Antibody Fv design against a TusA family sulfurtransferase

Target, a bacterial sulfurtransferase TusA family protein: MSGSIKPNFFLDISSDFCPMTFVKTKLQLQKMASGEILEVKLSEGEPLESVPENVELDGHKIISIKPNGNDSRVLIKKA

Starting Fv, numbered sequentially along each chain: VH: QVQLQESGPGLVAPSQSLSITCTVSGFSLTDYSVNWVRQPPGKGLEWLGMILDFGDTEYNSALKSRLSISKDNSKSQVFLKMNSLHTDDTARYYCARELPLSMDYWGQGTTLTVSS VL: DIVLTQSPASLSASVGETVTITCRASGNVYRYLAWYQQKQGKSPQLLVYSASKLMDGVPSRFSGSGSGTQYSLKINSLQPEDFGSYYCQHGVDLTVTFGGGTKLEIK

The predicted pose of the binder on its target:
Amino acid sequence: MSGSIKPNFFLDISSDFCPMTFVKTKLQLQKMASGEILEVKLSEGEPLESVPENVELDGHKIISIKPNGNDSRVLIKKA
Amino acid sequence: QVQLQESGPGLVAPSQSLSITCTVSGFSLTDYSVNWVRQPPGKGLEWLGMILDFGDTEYNSALKSRLSISKDNSKSQVFLKMNSLHTDDTARYYCARELPLSMDYWGQGTTLTVSS
Amino acid sequence: DIVLTQSPASLSASVGETVTITCRASGNVYRYLAWYQQKQGKSPQLLVYSASKLMDGVPSRFSGSGSGTQYSLKINSLQPEDFGSYYCQHGVDLTVTFGGGTKLEIK
């Protein structure tokens, strides 16, 4: 359904654990230009709670959160 | 400050189309997404759809076939179009600024009555 | 689609009482749950976002809490201006849904 949004970058952290989930997400966002969109694949549960929160704390904008087990998705707009 | 204001036709006959304009001030449509929400008399709130700051749209799946949202960033205007109106579409229509996953500023709303 | 079920649908209370309104989600909304107040004839106003964060200017007698699928709005020591309707809302999965509302009336 959300196929109308086309991310500039994709990151799969579904096999990672805290703190590596956020560390990898932060490193990817640092490489991006302002306004670019990152799609993150992650596992449901702790990563889906903490990664968006930490990304927002760093000033980026959460566009969407789609829970779907180990195929959960978060779209992030680089500040 | 931040303001949103809806403007619409007030009264429309069944089977015709609705066009409502949301005029915003105090923020840029290139920085913020905008939602459309309606409220039938005496009833609750129903989300219609949104237009994202970069122009993509999402719609309430039950209404998607009849809805179109667009905007003109330079005029600070967001447009809602709804086709094939029914009397059940009688409601107050609001636009609201997106605060990620919630809506921080709302317009006053405009009433649409669908009646023969 | 995640459905929000608010309870109670209506509530009568006196000034000075403490009330709690609940919002149950059919799936996890990951604390992305908002609460709105709507006074009769007025637009909704955001009170709480991200489950527990108060908007600027909202009195501290309002508090939001919850996680997972269960959320609440608590109003301590009701004031006359608190009567009206309350709605919860989520926007997970780019699908926005409101609860059915709770009408809070003076007893």
């Amino acid at each position: 359904m959300s196929g109308s949004i086309k991310p500039n970058f994709f990151l799969d952290i579904s096999s990672d654990f805290c703190p590596m989930t956020f560390v990898k997400t932060k490193l990817q966002l640092q490489k991006m230009a302002s306004g670019e969109i990152l799609e993150v694949k992650l596992s449901e549960g702790e990563p889906l709670e903490s990664v968006p929160e930490n990304v927002e704390l760093d000033g980026h904008k959460i566009i969407s959160i789609k829970p779907n087990g180990n195929d959960s998705r978060v779209l992030i707009k680089k500040a | 400050q931040v303001q949103l204001q809806e403007s619409g036709p007030g009264l429309v006959a069944p089977s015709q189309s609705l066009s409502i304009t949301c005029t915003v001030s105090g923020f840029s449509l290139t920085d913020y997404s905008v939602n459309w929400v309606r409220q039938p008399p005496g009833k609750g709130l129903e989300w219609l759809g949104m237009i994202l700051d970069f122009g993509d749209t999402e719609y309430n799946s039950a209404l998607k076939s009849r809805l179109s949202i667009s905007k003109d960033n330079s005029k600070s205007q967001v447009f809602l179009k709804m086709n094939s109106l029914h009397t059940d579409d009688t409601a107050r229509y609001y636009c609201a600024r997106e605060l990620p996953l919630s809506m921080d500023y709302w317009g006053q709303g405009t009433t649409l009555t669908v009646s023969s | 689609d995640i459905v929000l079920t608010q309870s109670p649908a209506s509530l009568s209370a006196s000034v000075g009482e403490t009330v709690t309104i609940t919002c149950r989600a059919s799936g996890n909304v990951y604390r992305y749950l908002a609460w709105y107040q709507q006074k009769q004839g007025k637009s909704p106003q955001l009170l709480v976002y991200s489950a527990s964060k108060l908007m600027d200017g909202v009195p501290s007698r309002f508090s939001g809490s919850g996680s997972g699928t269960q959320y609440s709005l608590k109003i301590n020591s009701l004031q006359p201006e608190d009567f009206g309707s309350y709605y919860c809302q989520h926007g997970v999965d780019l699908t926005v849904t409101f609860g059915g509302g709770t009408k809070l009336e003076i007893k």

All structures and binding effects described here were predicted by computation, and none was measured.

1. The first variant combined VH D31Y and VL L94F. VH D31 had hydrogen-bonded through its backbone to target K61, and VL L94 had rested against target S64. Predicted binding was greatly improved, and this variant became the parent. VH Y31 kept the backbone bond, VL F94 reached target I5 and I63 as well as S64, and VH T57 gained a backbone bond to target G3. The larger ring plausibly covered more hydrophobic surface, although neither mutation was tested alone.

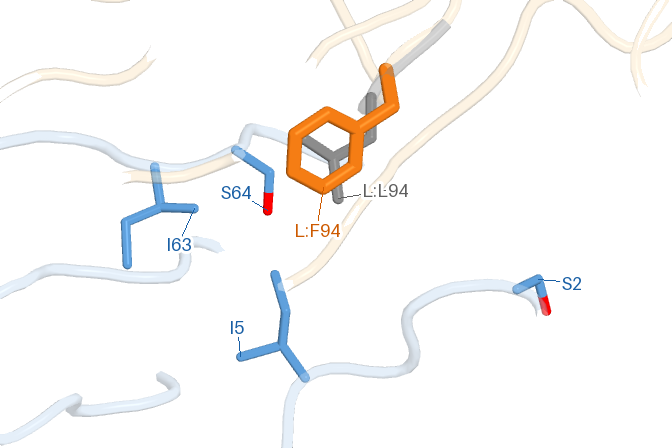
VL L94F beside target S2, I5, I63 and S64, with the old side chain gray, the new one orange and target residues blue. The close-ups each come from a single predicted structure, whose polar contacts are dashed; the text goes by what most predictions agree on, which may be fewer bonds.

2. VL Y30M was paired with VL F94M. The tyrosine had hydrogen-bonded to target E44 and lain against E44, L48, E49 and P67, while the phenylalanine had covered target I5, I63 and S64. Together, the mutations were predicted to impair binding severely. No reliable binding pose emerged. Flexible methionines probably could not replace the flat, rigid rings.

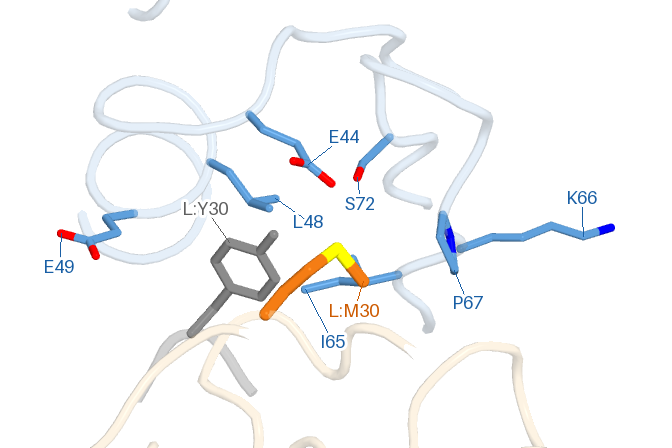
VL Y30M near target E44, L48, E49 and P67.

3. VL R31Y replaced a CDR-L1 arginine that had no stable contact with the target. The variant showed poorer predicted binding. Yet the tyrosine met target E49, and VH D56 gained a hydrogen bond to the backbone of target I5, so the contacts did not explain the loss. A positive charge may have suited this acidic neighborhood better.

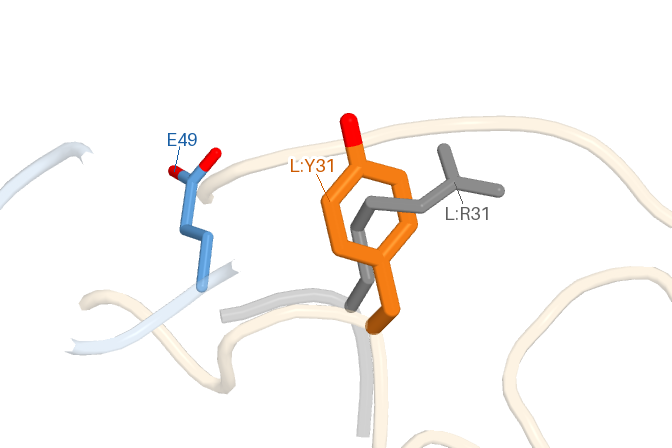
VL R31Y beside target E49.

4. VL Y30H and VL V92W altered two neighbors of target P67, the first of which also bonded to target E44. Modelled binding was greatly impaired, and the complex could not be placed with confidence. Histidine may have been too short to replace tyrosine, or tryptophan too bulky for the valine's space.

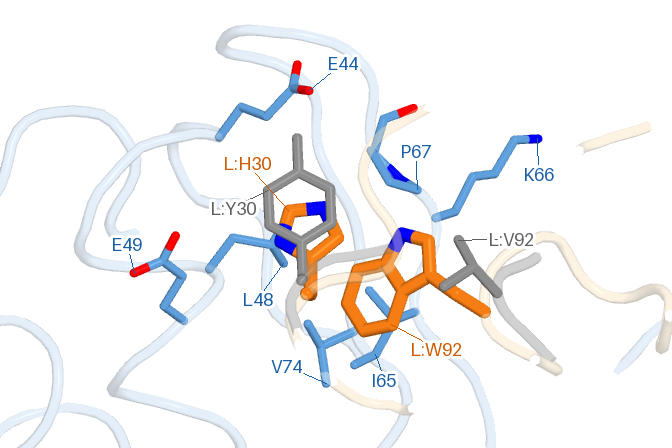
VL Y30H and V92W, overlaid on the parent's pose, near target E44, L48, I65 and P67.

5. This variant carried VL Y30H, F94L and V96T. The first two residues had contacted the target patches around E44 and I5, respectively, while VL V96 had no persistent contact. In combination, the mutations sharply weakened predicted binding. Again there was no dependable pose. The loss of both aromatic contacts was a likely cause, though the individual effects could not be separated.

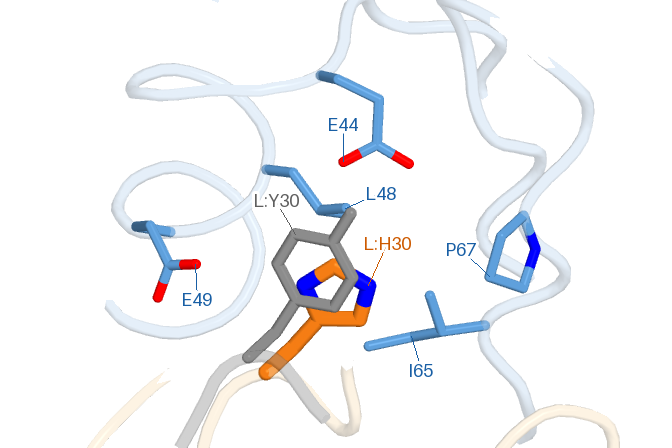
VL Y30H near target E44, L48, E49, I65 and P67.

6. VH D56L changed a CDR-H2 aspartate lying against target I5. The variant showed essentially unchanged predicted binding, and the parent was kept. Leucine touched target S4 as well as I5, but VH L52 lost target I5 and VH T57 lost its bond to target G3. The gain and losses may have cancelled.

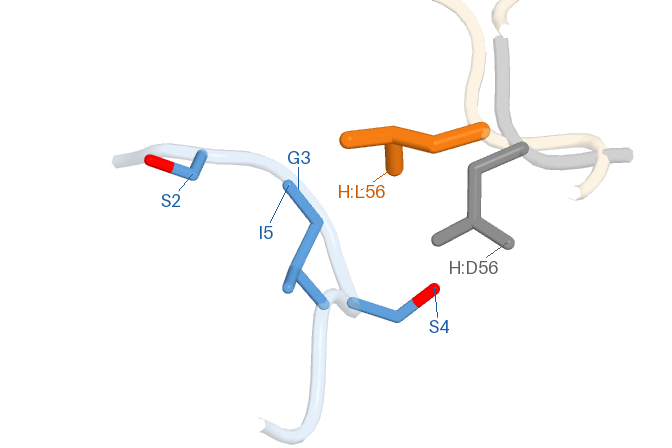
VH D56L beside target S2, G3, S4 and I5.

7. VL F94I exchanged the ring on target I5, I63 and S64 for a branched aliphatic side chain. Computed binding was severely impaired, with no trustworthy pose. This single mutation showed that hydrophobicity alone was insufficient in the model. As leucine and methionine had also appeared in weaker designs, the site probably favored the reach and flat face of phenylalanine.

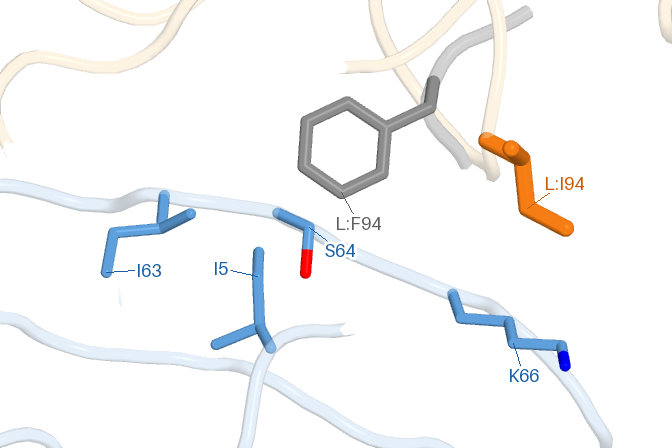
VL F94I near target I5, I63, S64 and K66.

8. VH L52Y enlarged a CDR-H2 residue that touched target I5. When introduced into the parent, it improved predicted binding and was carried forward. Tyrosine spanned target I5 and I63, probably filling out this hydrophobic patch. Elsewhere, VL Y30 reached target I65, and VL D93 and F94 formed backbone hydrogen bonds to target S64. Contacts from VH L101 to target I65 and from VL D93 to target K66 disappeared.

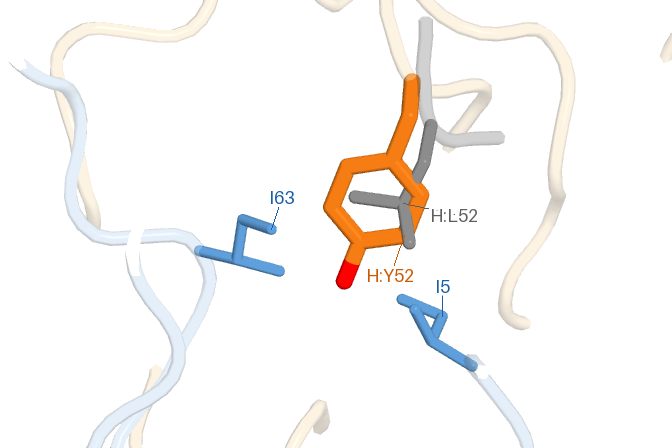
VH L52Y beside target I5 and I63.

9. VL Y30R and Y32H replaced both CDR-L1 tyrosines. In the new parent, VL Y30 bonded to target E44 and touched L48, I65 and P67, while VL Y32 bonded to target E56 and touched P52 and I65. The variant showed far poorer predicted binding. Its pose was uncertain, suggesting that polar or positive side chains could not stand in for tyrosine packing, even near glutamates.

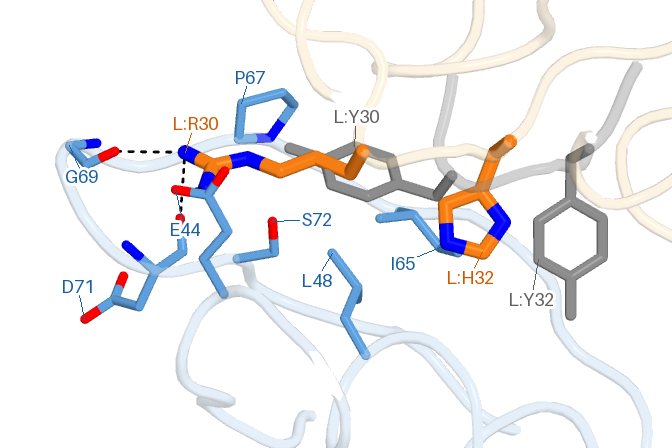
VL Y30R and Y32H near target E44, L48, I65 and P67.

10. VL Y30S, R31Y and Y32F changed the same tyrosines, bonded to target E44 and E56, and the noncontacting arginine between them. Predicted binding was greatly impaired. Serine kept target E44 and L48 but lost I65 and P67, and VL Y31 only grazed target E49. Phenylalanine packed against target L48, P52 and I65 but could not bond to E56. VL D93 and F94 also lost their bonds to target S64. Keeping the hydrogen bond at VL position 30 was apparently not enough.

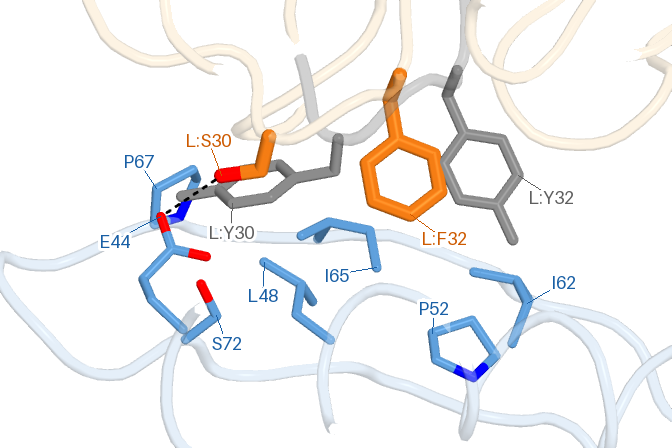
VL Y30S and Y32F among target E44, L48, P52, I65 and P67.

11. VL R31Y was combined with VL S52R in CDR-L2, where neither original residue held a steady target contact. The pair weakened modelled binding. Tyrosine again met target E49, the new arginine found no lasting partner, and VL Y32 lost target P52 and its bond to target E56. Disturbing that neighbor may have cost more than the new contact provided.

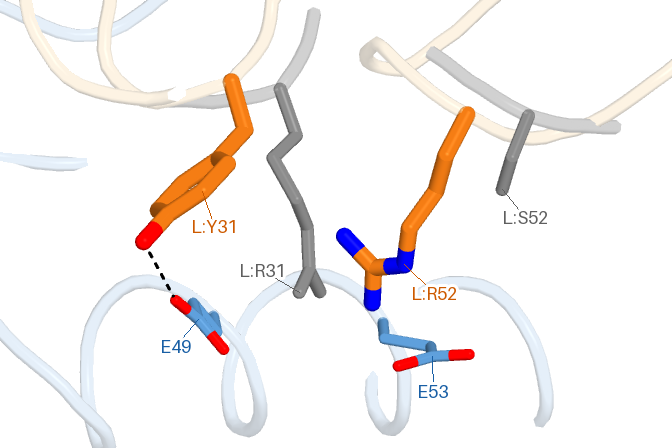
VL R31Y and S52R near target E49 and E53.

12. VH E58Q accompanied VL Y32F. The glutamate had only brushed target S2, G3 and I5, whereas the tyrosine had touched target P52 and I65 and bonded to E56. The variant showed poorer computed binding. Glutamine bonded to the backbone of target G3, and phenylalanine kept the packing but lost the hydrogen bond. The VL D93 and F94 bonds to target S64 also vanished. The missing hydroxyl was a plausible cause, but was not isolated.

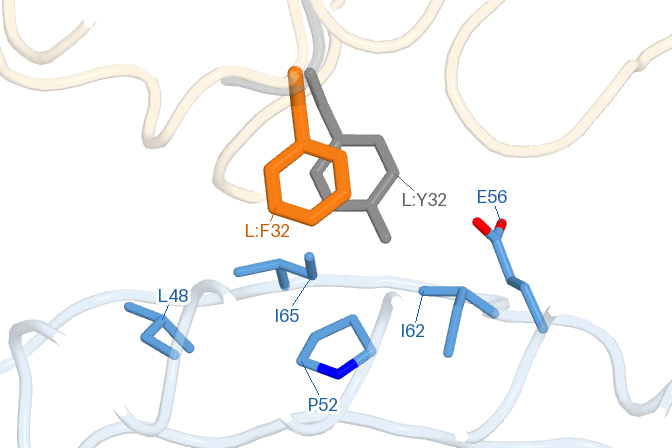
VL Y32F near target L48, P52, E56 and I65.

13. VH T30L was paired with VL D93S. The threonine had grazed target K77, while the aspartate had made backbone bonds to target S64 and I65 and touched P67. Predicted binding was impaired. Leucine added no contact, and serine kept the I65 bond but touched target K66 in place of S64 and P67. VL F94 also lost its bond to target S64, and VL Y30 and Y32 lost some packing. Aspartate may have helped position CDR-L3 along the target strand.

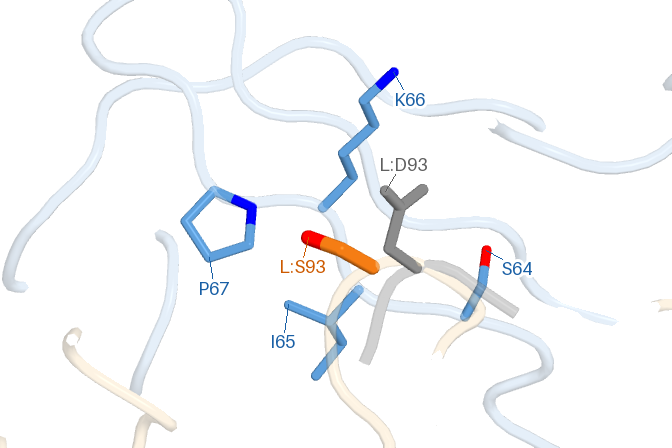
VL D93S beside target S64, I65, K66 and P67.

14. VH D56E lengthened an acidic side chain that now made only marginal contact with target I5. It had no appreciable effect on predicted binding and was not retained. Glutamate packed more fully against target I5, but as with leucine, extra contact here seemed to be worth little.

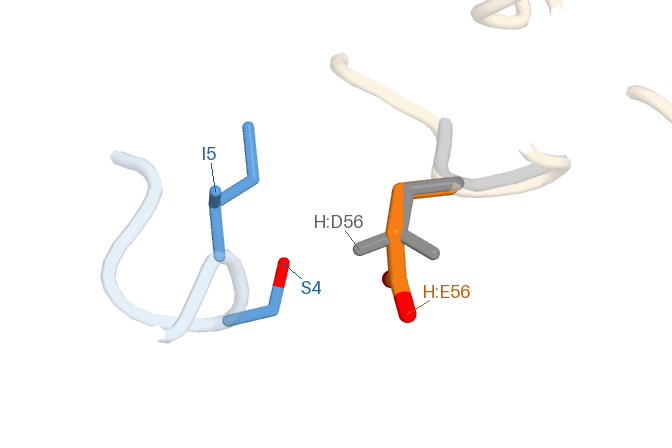
VH D56E beside target S4 and I5.

15. VH D56E was combined with VH P100R and VL M55A. The aspartate had grazed target I5, the CDR-H3 proline had grazed target E56 and I62, and the methionine had no stable contact. The variant showed better predicted binding and became the parent. VH E56 hydrogen-bonded to target S4 and touched S4 and I5, VH R100 lay against target E56, and VL A55 made no steady contact. VH D53 gained a salt bridge to target K61. Since VH D56E alone had been neutral, the gain probably needed at least one other mutation, perhaps the positive charge beside target E56.

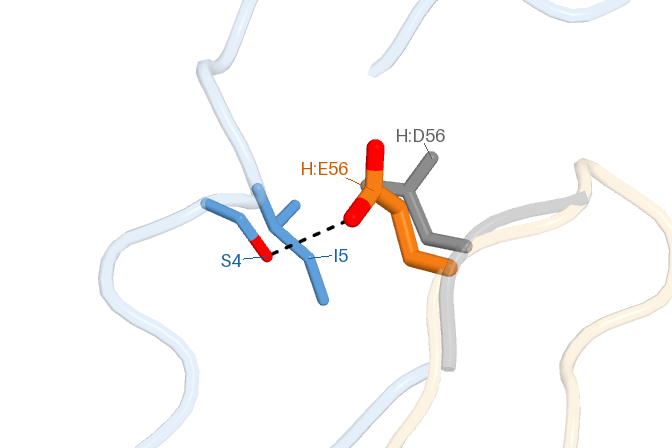
VH D56E near target S4 and I5.

16. VL V29F and VL S52R altered residues that had no consistent target contact. Modelled binding was greatly impaired. Yet VL R52 and K53 formed salt bridges to target E53, and VL R31 formed one to target E49. Phenylalanine stayed out of the interface, VL Y32 lost target E56, and VH E56 lost its packing on target S4. The bulky ring may have distorted CDR-L1, although VL Y32 had also lost that bond in the other VL S52R variant.

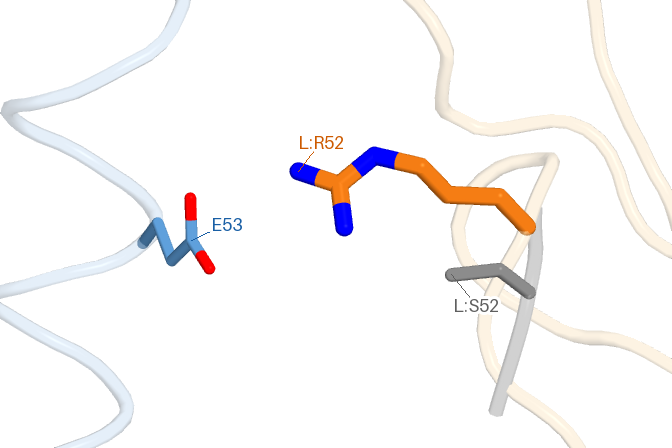
VL S52R beside target E53.

The best design was variant 15, carrying VH D31Y, L52Y, D56E and P100R with VL M55A and L94F. Its interface was modelled with confidence, and its predicted binding was far better than at the start.

Final Fv: VH: QVQLQESGPGLVAPSQSLSITCTVSGFSLTYYSVNWVRQPPGKGLEWLGMIYDFGETEYNSALKSRLSISKDNSKSQVFLKMNSLHTDDTARYYCARELRLSMDYWGQGTTLTVSS VL: DIVLTQSPASLSASVGETVTITCRASGNVYRYLAWYQQKQGKSPQLLVYSASKLADGVPSRFSGSGSGTQYSLKINSLQPEDFGSYYCQHGVDFTVTFGGGTKLEIK

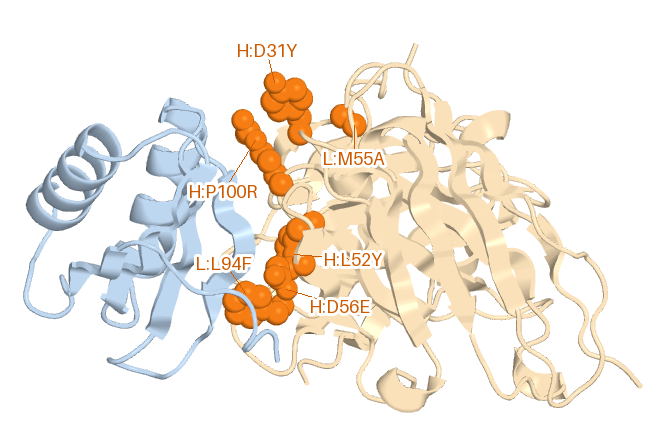
The final complex, with the target pale blue, the binder pale orange and side chains that differ from the start as orange spheres.

For this target, the predictions favored aromatic side chains on two patches. VH Y52, VH F54 and VL F94 covered the region around target I5 and I63. VL Y30 and Y32 covered target L48, P52, I65 and P67, while bonding to target E44 and E56. Between the patches, the CDR-L3 backbone bonded to target S64 and I65, with aspartate the apparent preference at VL position 93. Acidic VH D53 paired with target K61 and K77, and VH R100 sat beside target E56. VH position 56 tolerated aspartate, glutamate or leucine.

The predictions argued against aliphatic residues at VL position 94, tyrosine at VL position 31, and combinations that removed either CDR-L1 tyrosine. New contacts with target E49 or E53, even salt bridges, did not make up for a disturbed core interface.